Fitting a nanobody to a Treponema primitia plasmid protein

Oily side chains gain from being buried, while charged ones pay for leaving water unless they find a partner. The site considered here, on a conserved plasmid protein from Treponema primitia, mixes both kinds across helices and strands, so a binder has to cover one while accommodating the other. Every structure and binding outcome below was computed, and none was measured.

The target sequence: MGYEIRFLDSALEDVDSIIVYLSQFYPSTPQKFLDALERCTVNLKNNPVMYALYPDNPAFRRVVLSDYLVFYKVDEEKSLVEIYRILHGSRNLSQNIPEQGSQ

The starting nanobody: QVQLQESGGGLVQAGGSLRLSCAASGGASYLKLMAWFRQAPGKAREFAAGIDLTDGTTDYEDSVKGRFTISRDNAKNTMYLQMNSLKPEDTAVYYCAASYILLGDTISSPGEYHYWGKGTQVTVSS

A model of the two together, with the target as the first chain:
């Protein structure tokens, strides 16, 4: 029994955008991304601190999934992993990381 | 963005049948899980039936087994719930739910689903 995984709305919007974009290529391309994301969530349930802190903002941890970066936080009190964003590695990360807030 | 639209709800007498539909759009061909949940007035939303779209595996809440059948269109973008032998206890708003990935261990958990429809009312009169 491990942590609960929660995608914030911003991360779900990121996934939707990635699927639309990758659908322009081979049909297997979006599926490969989704399979990798699923494996990532299994790893996070079992070991939420498996991946390194993000140096530019250590409130986040970062997973590399091919060309994409998954940004997440761990709430140990709630046994919860919150996935905030999933961004292409070429994007300006300082402008795209959600502001940390109570809501 | 995935959008889910339910239809087929309505008023039916006990013992009757209804068929609910859930049309999925916007990246829907990559969905892995779809399910029907229901919520009666004053009650928590509860699982009714679910399907793993990759292999066709289904699961049902005990009170609907043998009466409800979940299925999908060959095009894989529309899910159905055939509801037979309806009882007044089946009266609820029925919600379609979907997800691209499996997060946990069971398809009966609402936390497994990221996308939800607006719901369709089913009312079973005695």
């Amino acid at each position: 029994m491990g942590y609960e995984i929660r995608f914030l709305d911003s991360a779900l919007e990121d996934v939707d955008s990635i699927i639309v974009y990758l659908s322009q290529f081979y049909p297997s391309t979006p599926q490969k991304f989704l399979d990798a994301l699923e494996r990532c969530t299994v790893n996070l349930k079992n070991n939420p601190v498996m991946y390194a802190l993000y140096p530019d903002n250590p409130a986040f941890r970062r997973v590399v999934l091919s060309d994409y970066l998954v940004f997440y936080k761990v709430d140990e009190e709630k046994s919860l992993v919150e996935i905030y964003r999933i961004l292409h590695g070429s994007r300006n990360l300082s402008q795209n990381i959600p502001e940390q807030g109570s809501q | 963005q995935v959008q889910l639209q339910e239809s087929g709800g309505g008023l039916v007498q006990a013992g009757g049948s209804l068929r609910l539909s859930c049309a999925a759009s916007g990246g829907a061909s990559y969905l892995k899980l779809m399910a029907w949940f229901r919520q009666a007035p004053g009650k928590a939303r509860e699982f009714a039936a679910g399907i793993d779209l990759t292999d066709g595996t289904t699961d049902y809440e005990d009170s609907v087994k043998g009466r409800f059948t979940i299925s999908r269109d060959n095009a894989k973008n529309t899910m159905y719930l055939q509801m037979n032998s309806l009882k007044p206890e089946d009266t609820a708003v029925y919600y379609c739910a979907a997800s691209y990935i499996l997060l946990g261990d069971t398809i009966s958990s609402p936390g497994e689903y990221h996308y939800w429809g607006k719901g369709t009312q089913v009312t079973v009169s005695s």

Numbering runs sequentially along each chain rather than following an antibody scheme. At the start, the binder's Y30, in the CDR1 loop, lay against target I19 and P30. In CDR3, Y100, I101 and L103 covered a largely hydrophobic stretch, H114 sat on target F7 and L12, and Y115 hydrogen-bonded to target D16.

The first trial was G104S/H114N, and its predicted binding outlook was positive. Serine only grazed target K45, as glycine had, while the smaller asparagine kept target L12 and gave up F7. These contacts do not explain the gain, but both replacements were carried forward as the best design so far.

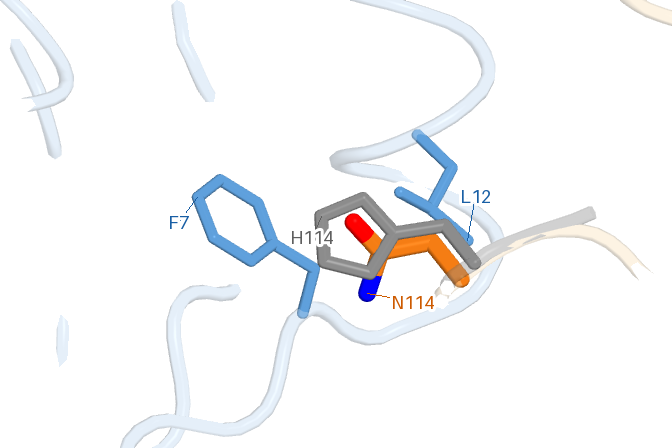
H114N beside target F7 and L12, with the old side chain gray, the new one orange and target residues blue. Each close-up shows one of several predicted models, with close polar atoms joined by dashes; the description keeps to bonds found in a majority of the models.

After Y100L/D105N, the modelled interface was plausibly less stable. In the best design so far, Y100 rested on target V15, I19 and L34 and hydrogen-bonded to D16. Leucine, shorter and without a hydroxyl, kept only I19 and L34. Position 105, also in CDR3, made no lasting contact either way, so the tyrosine's loss is the likelier cause.

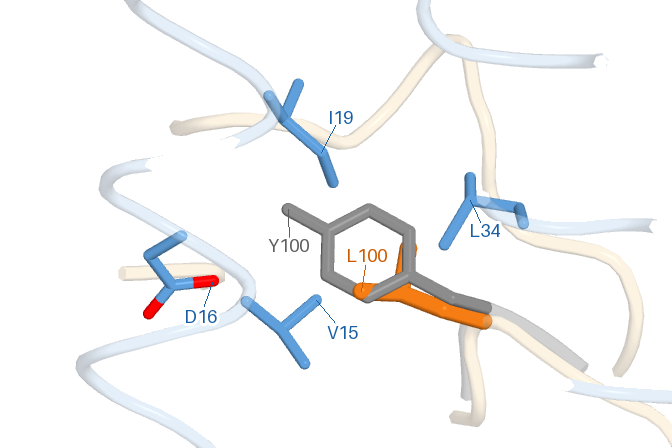
Y100L with target V15, D16, I19 and L34.

Predicted affinity for the G27M/Y115L variant dropped sharply. In CDR1, methionine settled onto target I19 and V20, where glycine had only skimmed I19. Leucine at 115, however, lost hold of the target, and Y30 lost its hydrogen bond to the backbone of target P27. The missing bonds may have outweighed the added hydrophobic contact.

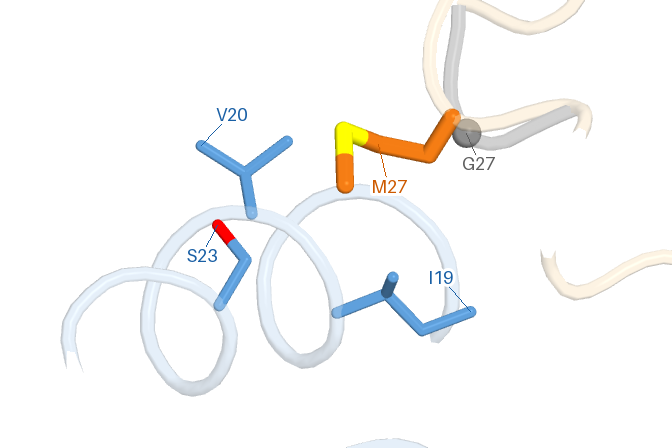
G27M with target I19, V20 and S23.

Next came N114V/Y115E, and computed binding worsened greatly. No reliable placement of the binder emerged, so there were no new contacts to read. Glutamate would put a negative charge where tyrosine had bonded to the target's acidic D16, a possible source of repulsion.

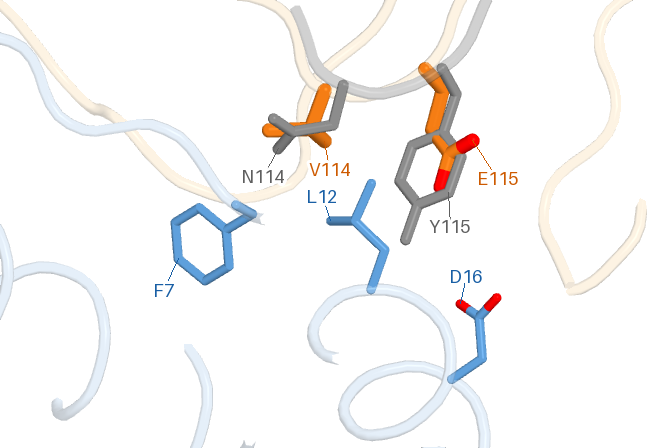
N114V and Y115E with target F7, L12 and D16.

With G27R/Y115L applied, predicted binding was much reduced. The model could not position the binder with any certainty. Leucine again removed the hydroxyl that served target D16, and arginine may have added trouble by bringing charge close to the oily I19.

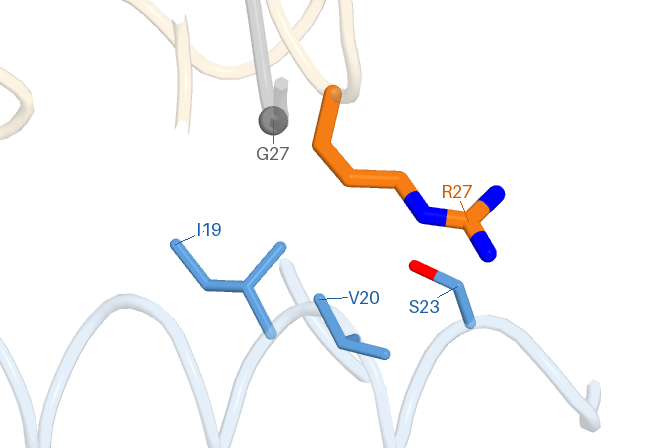
G27R with target I19, V20 and S23.

Y100I/I101N was probably a far worse binder, going by the prediction, and its orientation was left unresolved. The binder's I101 had nestled among target F7, L34, L37 and E38. A polar amide would suit that mostly greasy spot poorly, and the neighboring tyrosine was gone as well.

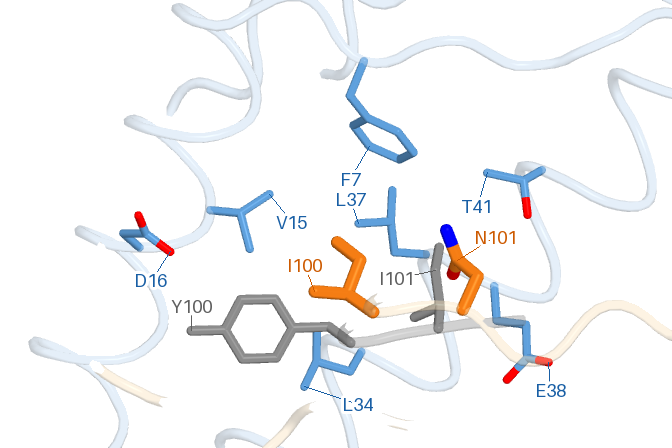
Y100I and I101N with target F7, V15, D16, L34, L37, E38 and T41.

For Y30W/Y100S, the computed outlook was strongly negative, with no trustworthy complex to inspect. Tryptophan is bulkier than the tyrosine that had fitted against target I19 and P30, while serine is presumably too small to cover V15, I19 and L34. Either could have been responsible.

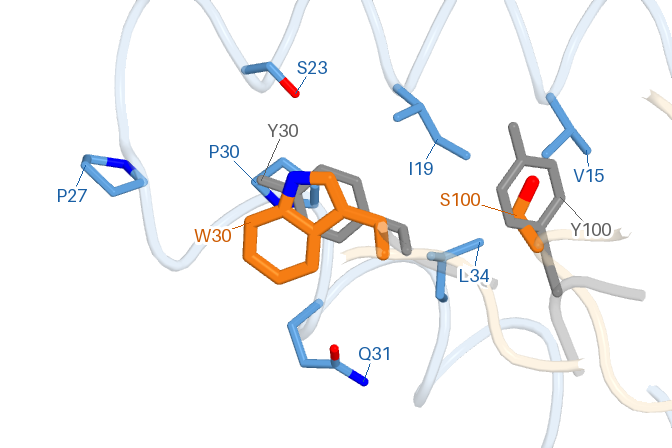
Y30W and Y100S with target V15, I19, S23, P27, P30, Q31 and L34.

The interface after Y30R/Y100G was predicted to be far less stable. Again the binder found no dependable position. Both tyrosines had leaned on target I19, and exchanging them for a charged chain and no side chain at all plausibly left that hydrophobic area without a suitable partner.

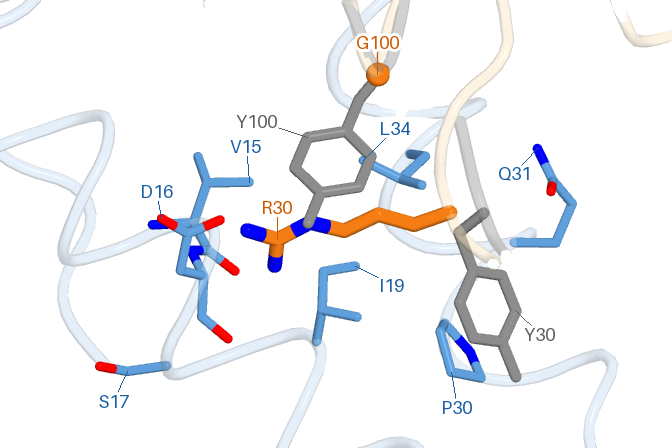
Y30R and Y100G, laid onto the earlier design's pose, with target V15, D16, S17, I19, P30, Q31 and L34.

Predicted affinity fell steeply for L102Y/Y115F. Tyrosine at 102, in CDR3, pressed against target E38, which leucine had only brushed. Phenylalanine at 115 lost D16 and merely grazed target L12. Since it is tyrosine minus the hydroxyl, the result suggests that a ring alone is insufficient here, though position 102 may have contributed.

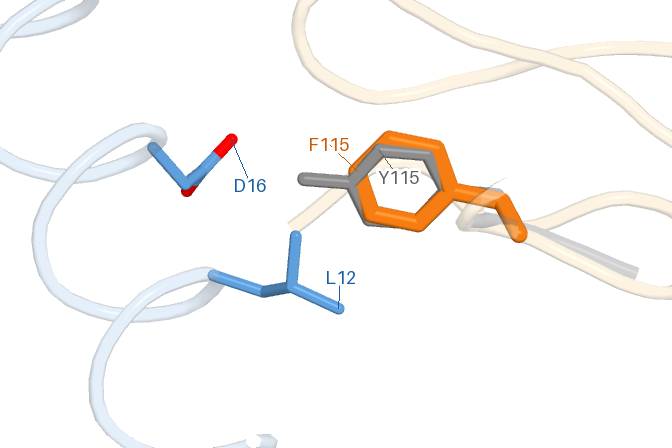
Y115F with target L12 and D16.

In the Y30N/Y115D trial, modelled binding became much worse, and no credible arrangement was found. Asparagine offers far less surface than tyrosine for target I19 and P30, and aspartate would face the like charge of target D16. The two effects could not be separated.

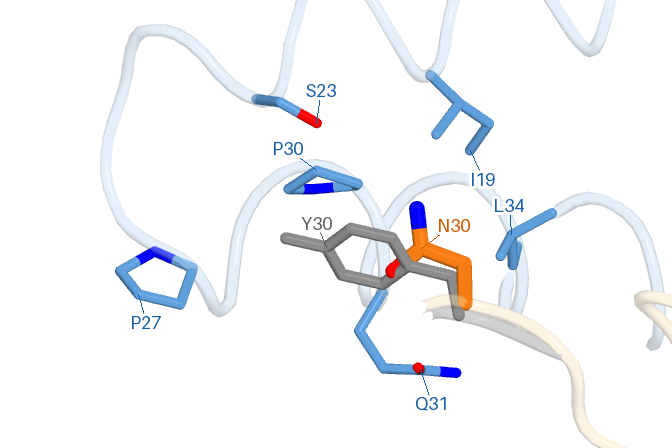
Y30N, laid onto the earlier design's pose, with target I19, S23, P27, P30, Q31 and L34.

With L102P/Y115F, binding was expected to be greatly reduced. Proline lay against target E38, while phenylalanine made no persistent contact. Two very different residues at 102 had now given a similar outcome alongside Y115F, strengthening the inference that the bond to target D16 mattered.

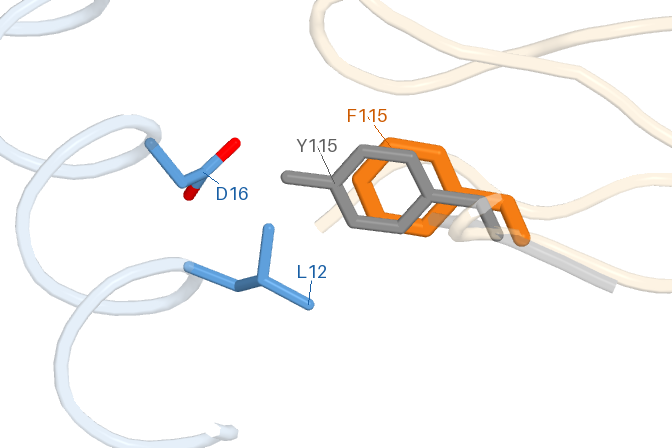
Y115F with target L12 and D16.

The prediction marked I101V/L102H as probably a worse binder. Histidine formed hydrogen bonds with target E38, one involving backbone. But valine, a single carbon smaller than isoleucine, kept only E38 and lost F7, L34 and L37. The new polar contacts apparently could not repay the lost hydrophobic cover.

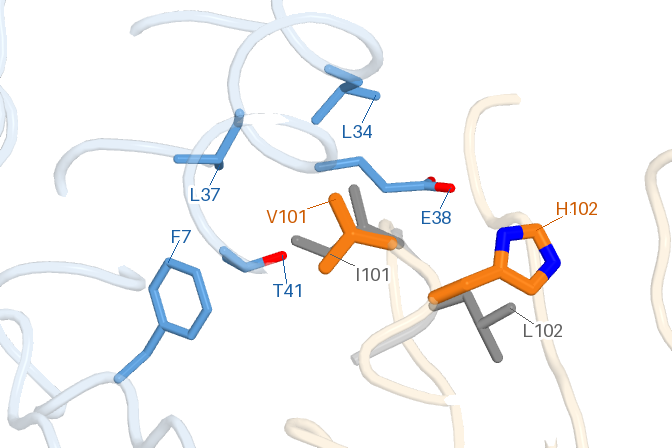
I101V and L102H with target F7, L34, L37, E38 and T41.

The predicted outlook for I101R/N114K was negative. Arginine traded isoleucine's hydrophobic contacts for a salt bridge to target E38, while the binder's K32, in CDR1, switched its own bridge from E38 to D35. Lysine at 114 reached target F7 as well as L12, and binder L102 took up F7 and L37. Even with that help, a charge seemed a poor substitute for I101.

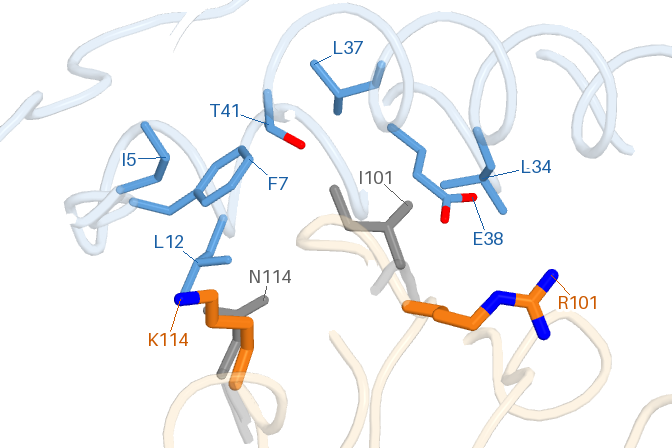
I101R and N114K with target I5, F7, L12, L34, L37, E38 and T41.

After L103M/G111R, the computed interface was plausibly more stable. The flexible methionine kept target I5 and T41 and added F7, though leucine's backbone hydrogen bond to K45 disappeared. Arginine at 111, in CDR3, lay against target E4 and formed a salt bridge where glycine had made no lasting contact. Either could have helped, and both joined the best design so far.

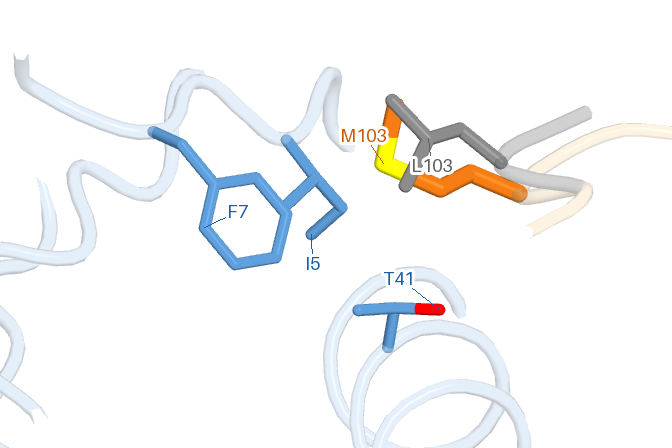
L103M with target I5, F7 and T41.

Predicted affinity for M103E/R111T went down a long way. Glutamate touched target I5, T41 and K45 but lost F7, and threonine stayed against E4 without the salt bridge. The binder's I101 also slipped off target L34. Placing an acid on a partly hydrophobic surface while removing a charge pair probably accounts for the decline.

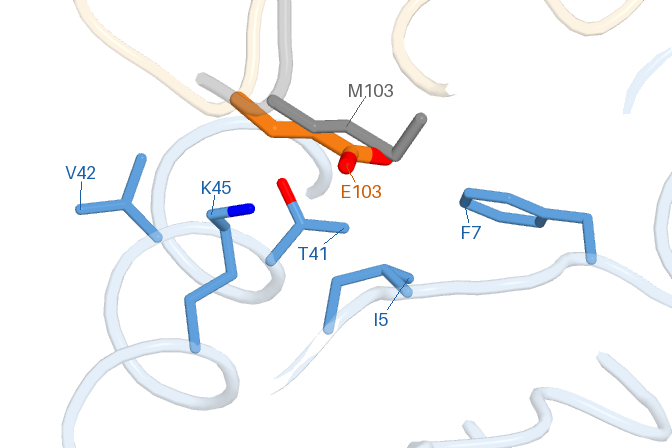
M103E with target I5, F7, T41, V42 and K45.

Then came Y30V/I101K, with much poorer binding in the model. Valine kept target I19 and P30 and added L34, but lost the hydrogen bond to the P27 backbone. Lysine left F7 and L34 and hardly reached E38. The binder's L102 again moved onto F7 and L37, evidently without compensating.

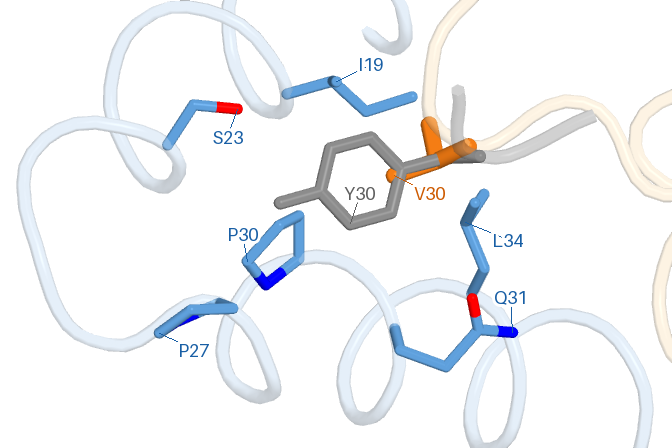
Y30V with target I19, S23, P27, P30, Q31 and L34.

With G27M/L102K applied, predicted binding was enhanced. Methionine again covered target I19 and V20, this time with Y115 intact, suggesting that Y115L had caused the earlier decline. K102 made a backbone hydrogen bond with target E38, so its charge need not be the explanation. The binder's M103 gained a backbone bond to K45, while Y100 lost its bond to D16. Both replacements were kept, with the credit unresolved.

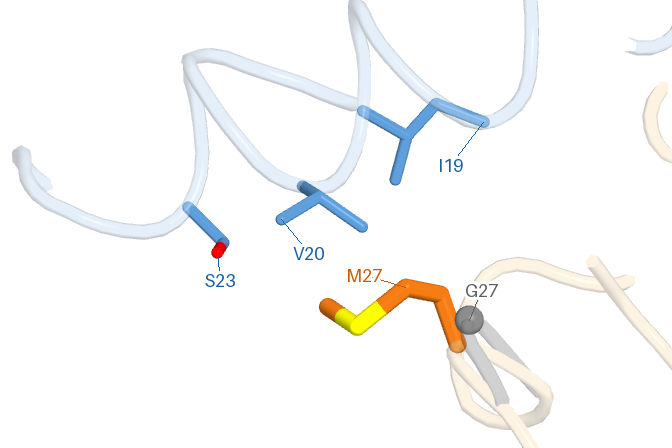
G27M with target I19, V20 and S23.

Y100M/Y115W was computed to be a worse binder than the best design so far. Methionine retained target L34 but lost V15 and I19, and tryptophan lay on L12 instead of bonding to D16. The binder's framework residue Q1 picked up a backbone hydrogen bond with D16, which may have softened the loss.

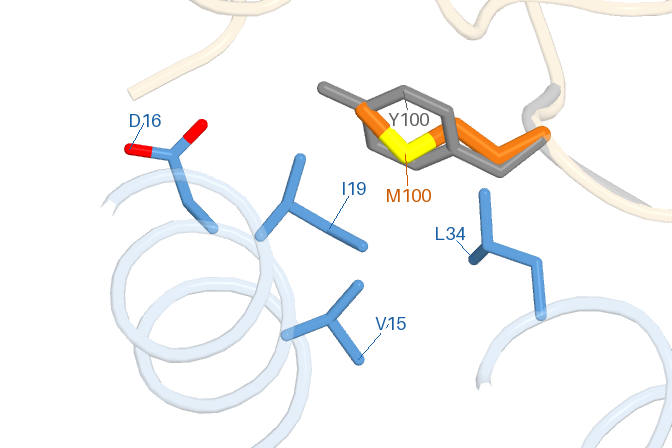
Y100M with target V15, D16, I19 and L34.

The best design overall carried G27M/L102K/L103M/G104S/G111R/H114N. It was predicted to bind far better than the starting nanobody, and its interface was modelled with confidence.

Its sequence: QVQLQESGGGLVQAGGSLRLSCAASGMASYLKLMAWFRQAPGKAREFAAGIDLTDGTTDYEDSVKGRFTISRDNAKNTMYLQMNSLKPEDTAVYYCAASYIKMSDTISSPREYNYWGKGTQVTVSS

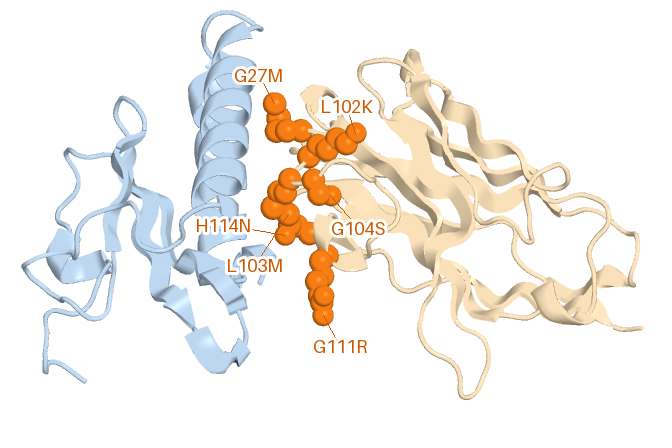
The final complex, with the target pale blue, the binder pale orange and side chains that differ from the start as orange spheres.

For this target, the predictions favor a hydrophobic core with well-placed hydrogen bonds around it. They favor isoleucine at binder position 101 against target F7 and L34, tyrosine at 100 over V15, I19 and L34, tyrosine at 30 against I19 and P30 and bonded to the P27 backbone, and tyrosine at 115 bonded to D16. Every variant that altered one of these fared worse, although replacements always came in pairs, so individual roles remain inferences.

Around that core, the predictions favor methionine at 27 for target I19 and V20, and methionine at 103 for I5 and T41. Lysine fitted at 102 beside E38, asparagine at 114 on L12, and arginine at 111 against E4, though its salt bridge did not persist in the final model. The things to avoid appear to be smaller or charged residues at 101, acids at 103 or 115, and the loss of any of the three tyrosines. An added salt bridge did not make up for disturbing that core.